Reading a minibinder's interface with an HD domain protein

The target is an HD domain-containing protein, or possibly one domain of it. The site of interest is a patch of helices and neighbouring loop, with a hydrophobic centre and a polar rim.

Target sequence: MKQITDLFDRHGESRYGEHVNQREHMLQCAKLAEDAGDTPAMIAAALLHDVGQFLEGAGDAAEDHGYDAAHEKLGEVFLSQWFPEAVTAPIALHVAAKRYLCAVEPGYLEGLSGASALSLNLQGGPFDEAECTAFEAHPFFKEALRLRRYDDLGKQPGVITPDVSHYIDIIQAAMK

Starting minibinder, 75 residues: GFLEEVMSIAQEYFGLVVSGELDIPTARSIIRRAEDTIRRMRAALGRLSPEERTALEILETLLVFMRRRLAEDQQ

Predicted starting complex, target first:
Amino acid sequence: MKQITDLFDRHGESRYGEHVNQREHMLQCAKLAEDAGDTPAMIAAALLHDVGQFLEGAGDAAEDHGYDAAHEKLGEVFLSQWFPEAVTAPIALHVAAKRYLCAVEPGYLEGLSGASALSLNLQGGPFDEAECTAFEAHPFFKEALRLRRYDDLGKQPGVITPDVSHYIDIIQAAMK
Amino acid sequence: GFLEEVMSIAQEYFGLVVSGELDIPTARSIIRRAEDTIRRMRAALGRLSPEERTALEILETLLVFMRRRLAEDQQ
């Protein structure tokens, strides 16, 4: 827990797109999962899904640097120290879920923010048919999509959320 | 055993990253340890438990990120 709270304290004010900082974004995602009545694992996944960006030392959105460092995989590796697959797998898959939705959901690609569209290009673009089939077969396919929906919605300027301390007990309940 | 080695490498690396105390000589040392552990786990691949196979995948992924960060830090 201390490492996680230290990362939010040190890096949470890094820019996330045009309208919110990284802390605001991740807290909005956690609040969306909590308000939906999602599981402790999914609330934890929503709060922590971008933690890999803190670990890269940049804190800035990947799109500002013109490359994607696969932050979702680094986050999975980091969080696997304390969290089970129910938390880490949706996080590892949340970028794949964007690519999937771009391929299968009419209008989704056009609805992406400029930052998300730039990062999509760096990440390989919409999935092809084989990639969609493989993604749909994943045991955490539905969880990855739910996390992606929270991620897409959790960028509203001026939304009030609880702070990180509110989520500590929920996160601890999701730990191994 | 291998599980303890992998966990020790990850804990040391991430602890230093989070604290802001990772320097280039230490990062090189941790990378060399990860490389050595991976080599020995791959040589024993057919004898690894499922948990050890998962740990190998984790360490291989971590090594990619450690090398990338080291390259960036040297510029």

All structures and binding changes here are computed, and none is measured in the lab. In the starting design, the binder's first helix sets Phe14 against target Leu55, Leu74, Val77 and Phe78. Binder Val18 meets target Gln3, Leu7 and Phe78, and its backbone hydrogen-bonds to target Arg10. From the binder's third helix, Ile58 rests on target Val77, and Phe65 on target Ala70 and Leu74. Each design mutates the running best binder and is compared with it.

Does Arg68→Tyr weaken or strengthen binding? It is predicted to weaken it. This third-helix arginine has no stable partner on the target, yet with tyrosine the binder cannot be placed reliably. The contacts do not explain the loss, and the start remains the running best.

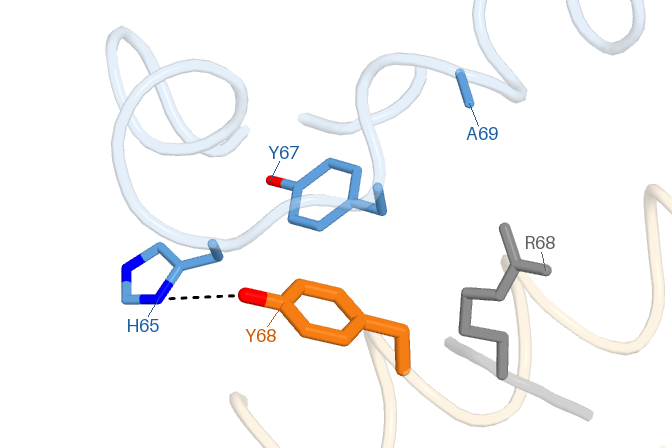
Arg68→Tyr, with the old side chain in gray, the new one in orange, and target His65, Tyr67 and Ala69 in blue. These views use one predicted model apiece and draw its polar contacts as dashes; only those that persist from model to model count as bonds in the text.

Suppose Phe14→Trp is introduced: what happens to binding? It probably weakens, and the mutation is dropped. Phenylalanine sits amid the target's hydrophobic centre, whereas the tryptophan design finds no convincing position. The larger double ring may not fit.

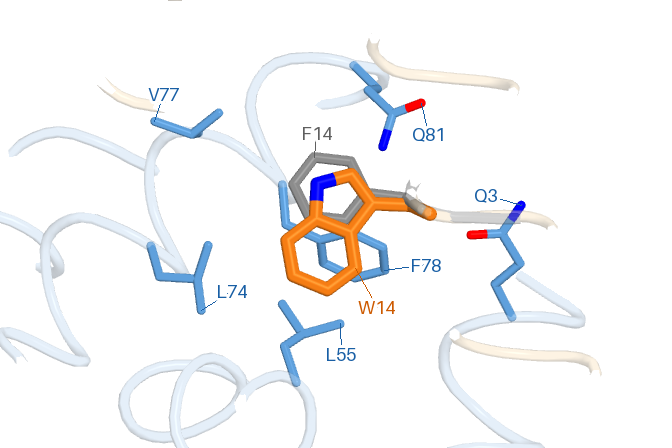
Phe14→Trp, overlaid on the earlier pose, among target Leu55, Leu74, Val77 and Phe78.

What is your best estimate for Val18→Trp + Arg69→Ile? Binding is predicted to weaken, so neither is kept. Binder Val18 nestles against target Leu7 and Phe78, while Arg69, on the third helix, grazes target Leu55, Glu56 and Gly57. With both replaced, the binding geometry is uncertain. Crowding by tryptophan is plausible, but either mutation could be responsible.

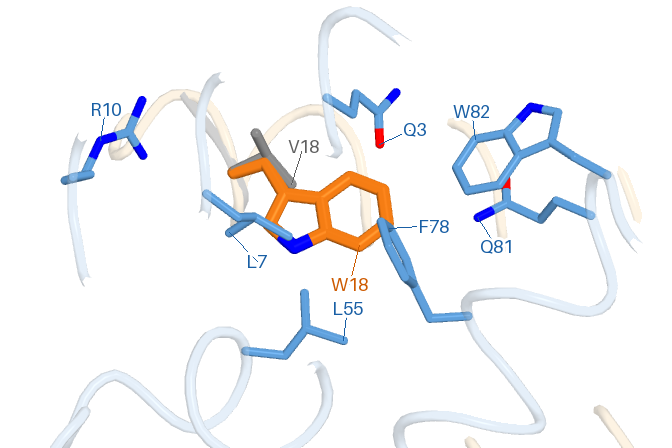
Val18→Trp, overlaid on the earlier pose, near target Gln3, Leu7, Arg10 and Phe78.

Does Phe14→Tyr strengthen or weaken binding? The prediction is weaker binding, and phenylalanine stays. Adding just a hydroxyl to the ring leaves no dependable model of the complex. The target's leucines and valine offer that group little to hydrogen-bond with, so burying it is probably costly.

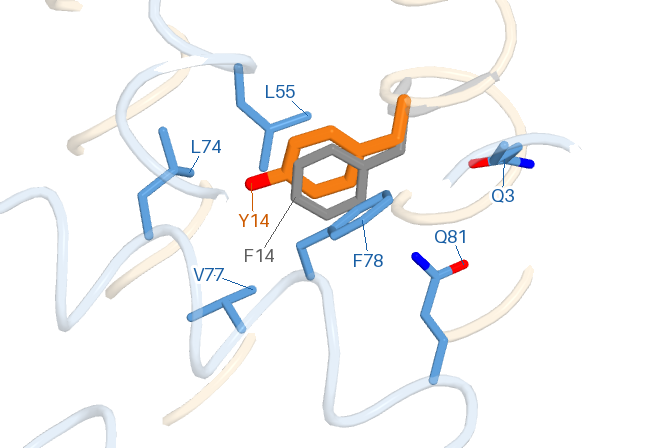
Phe14→Tyr, overlaid on the earlier pose, among target Leu55, Leu74, Val77 and Phe78.

If the binder carries Gln11→Tyr, what follows? Binding likely weakens, and the design is set aside. This first-helix glutamine only brushes target Gln81, and with tyrosine no clear docking emerges. So light a contact does little to explain the result.

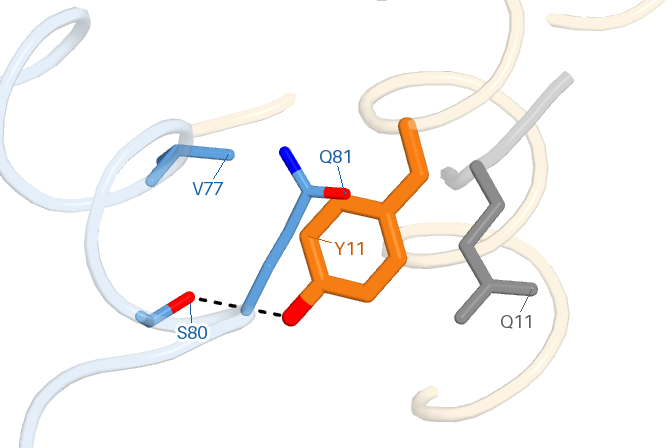
Gln11→Tyr near target Val77, Ser80 and Gln81.

Would you expect Val17→Trp + Leu62→Arg to strengthen, weaken or preserve binding? It weakens, by this estimate, and both are discarded. On the first helix, Val17 skims target Arg10 and Leu55, while Leu62, on the third, has no consistent contact. The mutant's placement is unresolved. Added bulk or charge beside a hydrophobic patch could be the cause.

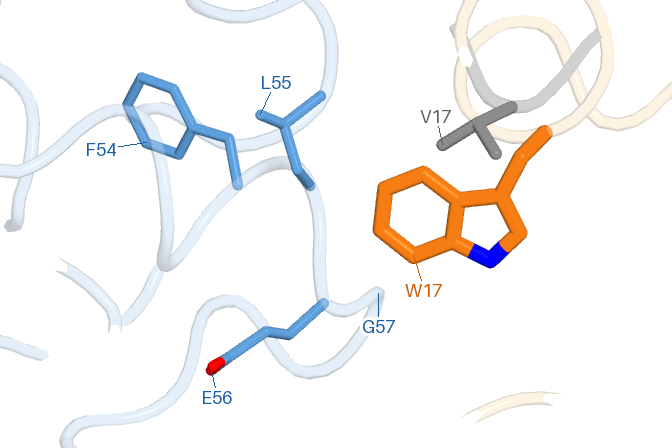
Val17→Trp, overlaid on the earlier pose, near target Phe54, Leu55, Glu56 and Gly57.

Does Ser19→Ala + Glu72→Arg weaken or strengthen binding? It strengthens predicted binding greatly, and this design becomes the running best. Binder position 19, on the first helix, just reaches target Arg10 as either serine or alanine. On the third helix, Glu72 has no regular partner, but Arg72 hydrogen-bonds to target Tyr67. A positive charge may also suit nearby target Glu56 better than a negative one, although neither mutation is tested alone.

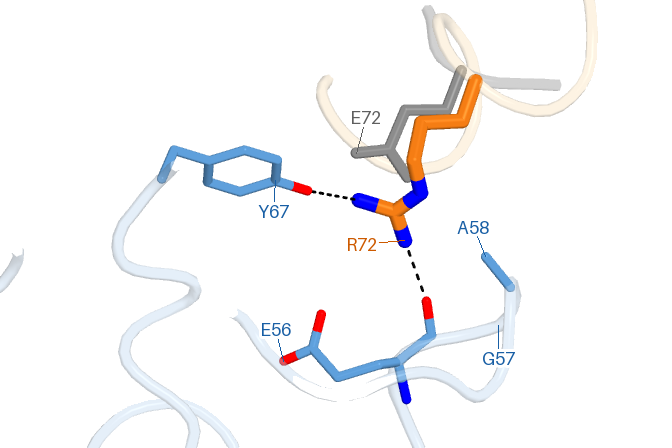
Glu72→Arg near target Glu56, Gly57, Ala58 and Tyr67.

Suppose Arg47→Glu is added: what happens? Probably little changes, and the running best stands. Neither side chain engages the target from this spot on the second helix, which may be why a charge reversal is tolerated.

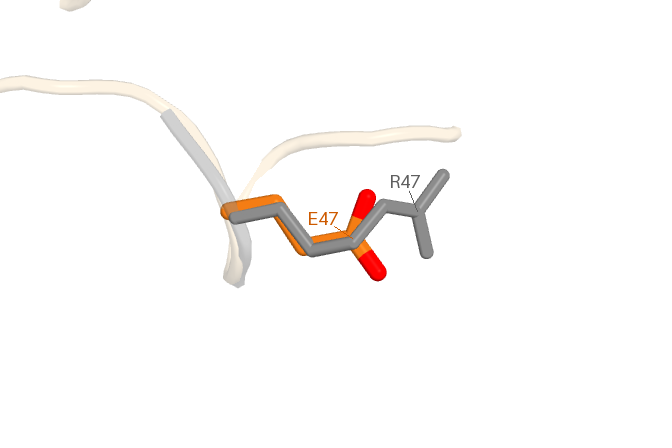
Arg47→Glu, with no target residue close enough to be drawn.

How would you judge Phe14→Trp on the current running best? Binding is much weaker, by this estimate, and the mutation is rejected. Phenylalanine's fit against target Leu55, Leu74, Val77 and Phe78 again gives way to an ill-defined complex. The same direction in two backgrounds supports a size limit here.

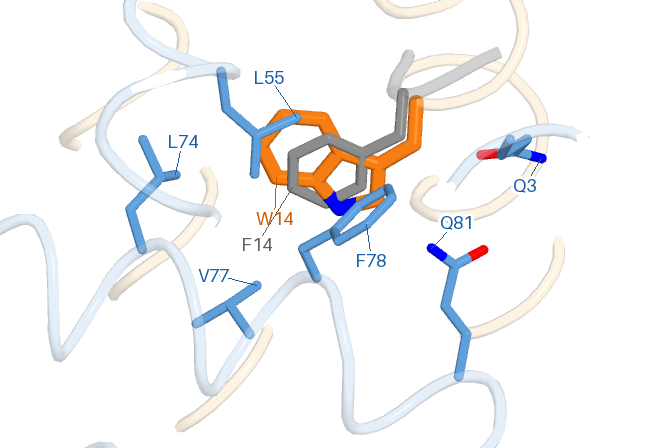
Phe14→Trp among target Leu55, Leu74, Val77 and Phe78.

Does Arg68→Leu help or hurt? It hurts predicted binding, so arginine stays. Though unengaged at the start, binder Arg68 now lies against target Tyr67 and hydrogen-bonds to the backbone of target Ala69. Leucine keeps neither contact, presumably because its side chain is shorter and cannot donate a hydrogen bond. A residue's role can shift after mutations elsewhere.

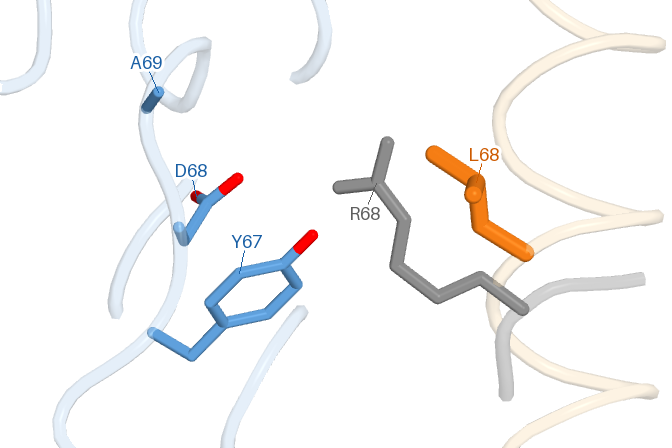
Arg68→Leu beside target Tyr67, Asp68 and Ala69.

What happens if Gly15→Tyr + Phe65→Ala is introduced? Binding probably falls sharply, and the pair is dropped. Gly15, on the first helix, lightly meets target Gln3, while binder Phe65 covers target Ala70, Lys73 and Leu74. The mutant has no trustworthy placement. Tyrosine may crowd the interface, alanine may leave a hollow, or both.

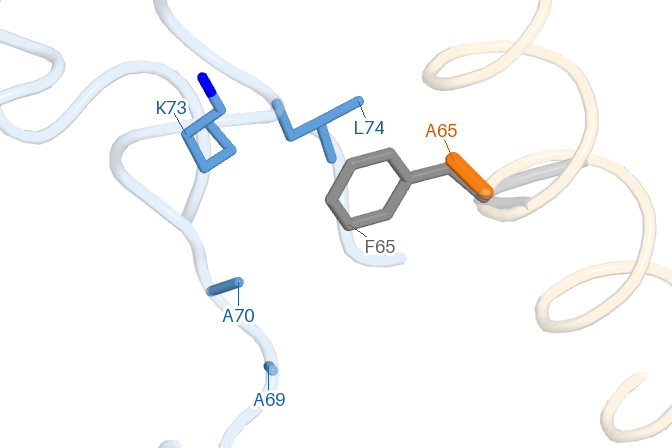
Phe65→Ala, overlaid on the earlier pose, near target Ala70, Lys73 and Leu74.

What is your estimate for Phe14→Leu + Arg72→Lys? Predicted binding is far weaker, and neither is retained. The original residues supply the central packing and the hydrogen bond to target Tyr67, and without them the binder does not settle clearly on the site. Both swaps look conservative, but leucine lacks the flat ring and lysine the branched hydrogen-bonding tip, and either loss could matter.

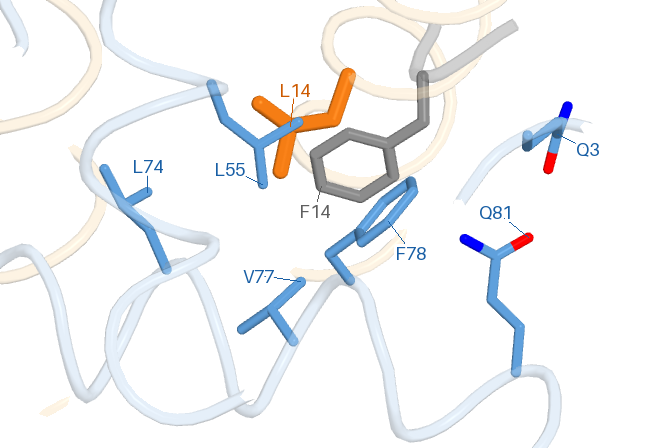
Phe14→Leu among target Leu55, Leu74, Val77 and Phe78.

Does Ala19→Gln + Thr61→Leu strengthen or weaken binding? It weakens modelled binding greatly, leaving the running best unchanged. Binder Ala19 grazes target Arg10, and Thr61, on the third helix, presses on target Val77. After mutation the arrangement is in doubt. Both replacements are larger, so one or both may lack room.

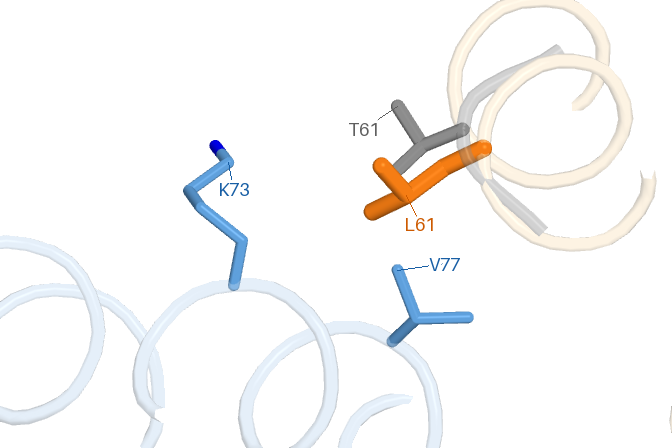
Thr61→Leu, overlaid on the earlier pose, near target Lys73 and Val77.

Suppose the binder takes Val18→Ile + Ala27→Leu: what then? Binding likely becomes far weaker, and neither is carried forward. Isoleucine keeps valine's contacts and adds target Leu55, while position 27, on the second helix, has no lasting contact either way. Elsewhere, however, binder Arg69 loses a hydrogen bond to the backbone of target Leu55. Extra bulk at either position may shift the helices, so an added contact need not mean a better interface.

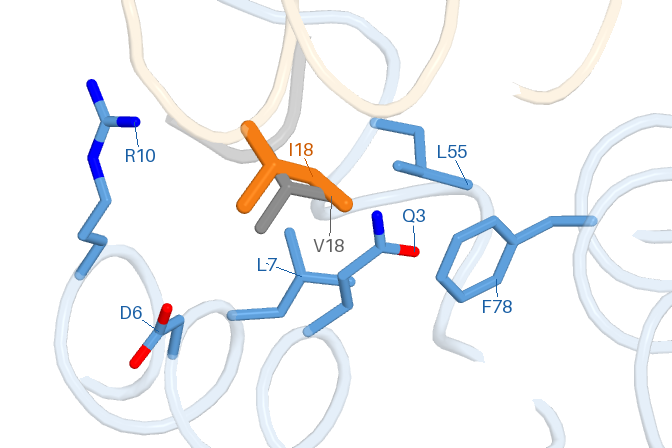
Val18→Ile among target Gln3, Leu7, Arg10, Leu55 and Phe78.

Would you expect Ala10→Leu to strengthen, weaken or preserve binding? It strengthens it greatly, by this estimate, and becomes the running best. From the first helix, alanine scarcely reaches target Gln81, whereas leucine rests against it. The longer nonpolar side chain probably fills space at the edge of the hydrophobic patch.

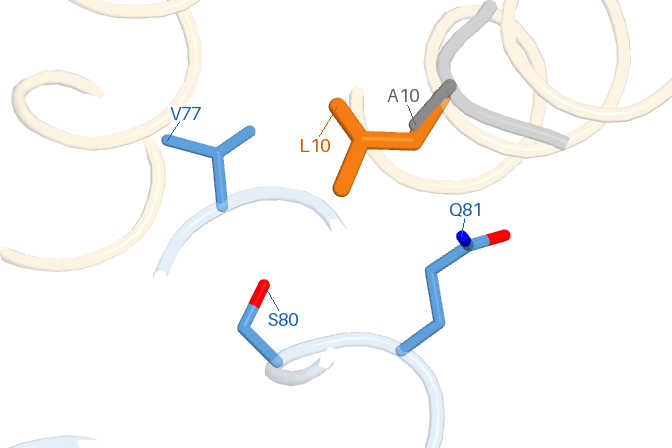
Ala10→Leu near target Val77, Ser80 and Gln81.

Does Phe14→Leu + Phe65→Val weaken or strengthen binding? It is predicted to weaken it severely, so both phenylalanines stay. Their rings share target Leu74 and cover much of the surface around it, and the smaller side chains yield no credible complex. Lost packing is the likely reason, though each position's share is unknown.

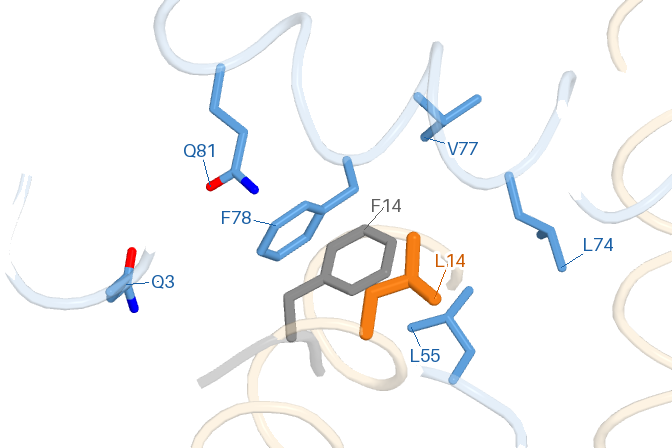
Phe14→Leu beside target Leu55, Leu74, Val77 and Phe78.

If Gln11→Asn + Phe65→His is introduced, what happens? Binding probably weakens, and the design is not kept. Asparagine brushes target Gln81 just as glutamine does. Histidine holds on to target Leu74 and hydrogen-bonds to target Glu56, but gives up target Ala70 and Lys73. Binder Leu10 also picks up target Val77. These gains seem not to repay the lost packing, although the asparagine may contribute.

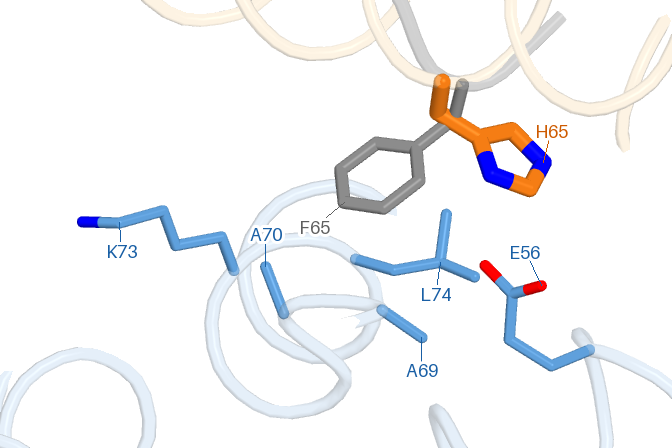
Phe65→His near target Glu56, Ala70, Lys73 and Leu74.

What is your best estimate for Leu10→Ser? Binding is predicted to weaken, and leucine stays. Both residues lie against target Gln81, so the contacts alone do not explain the difference. Since leucine outranks both alanine and serine, a larger nonpolar surface appears to help here.

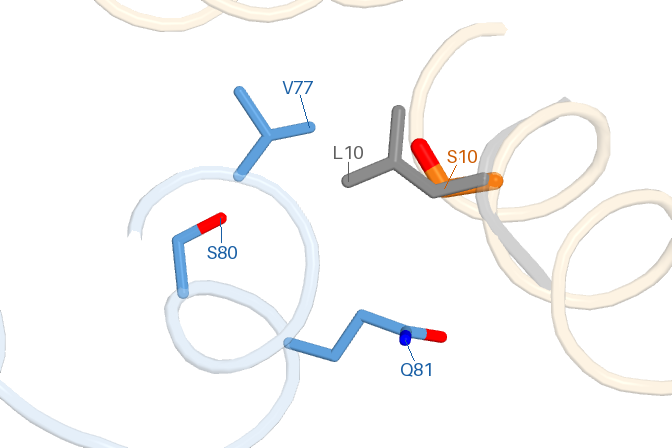
Leu10→Ser near target Val77, Ser80 and Gln81.

The best design overall carries Ala10→Leu + Ser19→Ala + Glu72→Arg. It is predicted to bind far better than the start, and its interface is modelled with confidence.

Its sequence: GFLEEVMSILQEYFGLVVAGELDIPTARSIIRRAEDTIRRMRAALGRLSPEERTALEILETLLVFMRRRLARDQQ

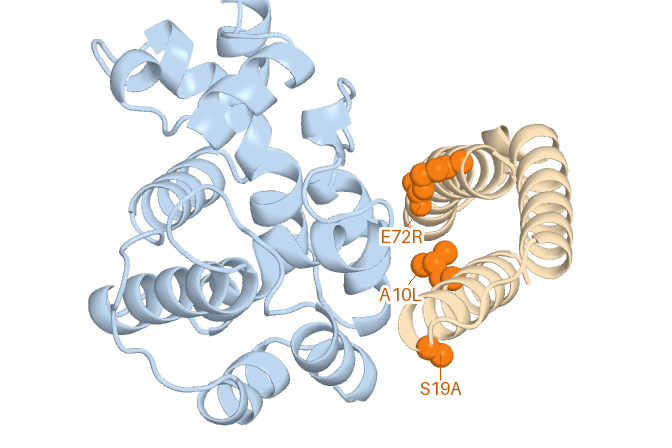
The whole final complex, with the target in pale blue, the binder in pale orange, and the side chains that differ from the start as orange spheres.

Against this target, the predictions favor a closely fitted hydrophobic centre: binder Phe14 on target Leu55, Leu74, Val77 and Phe78, binder Phe65 on target Ala70, Lys73 and Leu74, and a compact binder Val18 by target Leu7 and Phe78. Alongside, they favor leucine at binder position 10, which joins binder Met7 on target Gln81, while binder Thr61 and Leu62 cover target Val77.

At the rim, they favor arginines on the binder's third helix. Arg68 engages target Tyr67 and the Ala69 backbone, and Arg69 bonds to the backbone of target Leu55. Binder Arg72, earlier paired with target Tyr67, ends up forming a salt bridge with target Glu56 and a hydrogen bond to its backbone.

The predictions argue against a larger or more polar ring at binder position 14, a small residue at 10, tyrosine at 11, and leucine or tyrosine at 68. More tentatively, because those mutations come in pairs, they also disfavor shrinking either interface phenylalanine or adding bulk at binder positions 15, 17, 18, 19 and 61.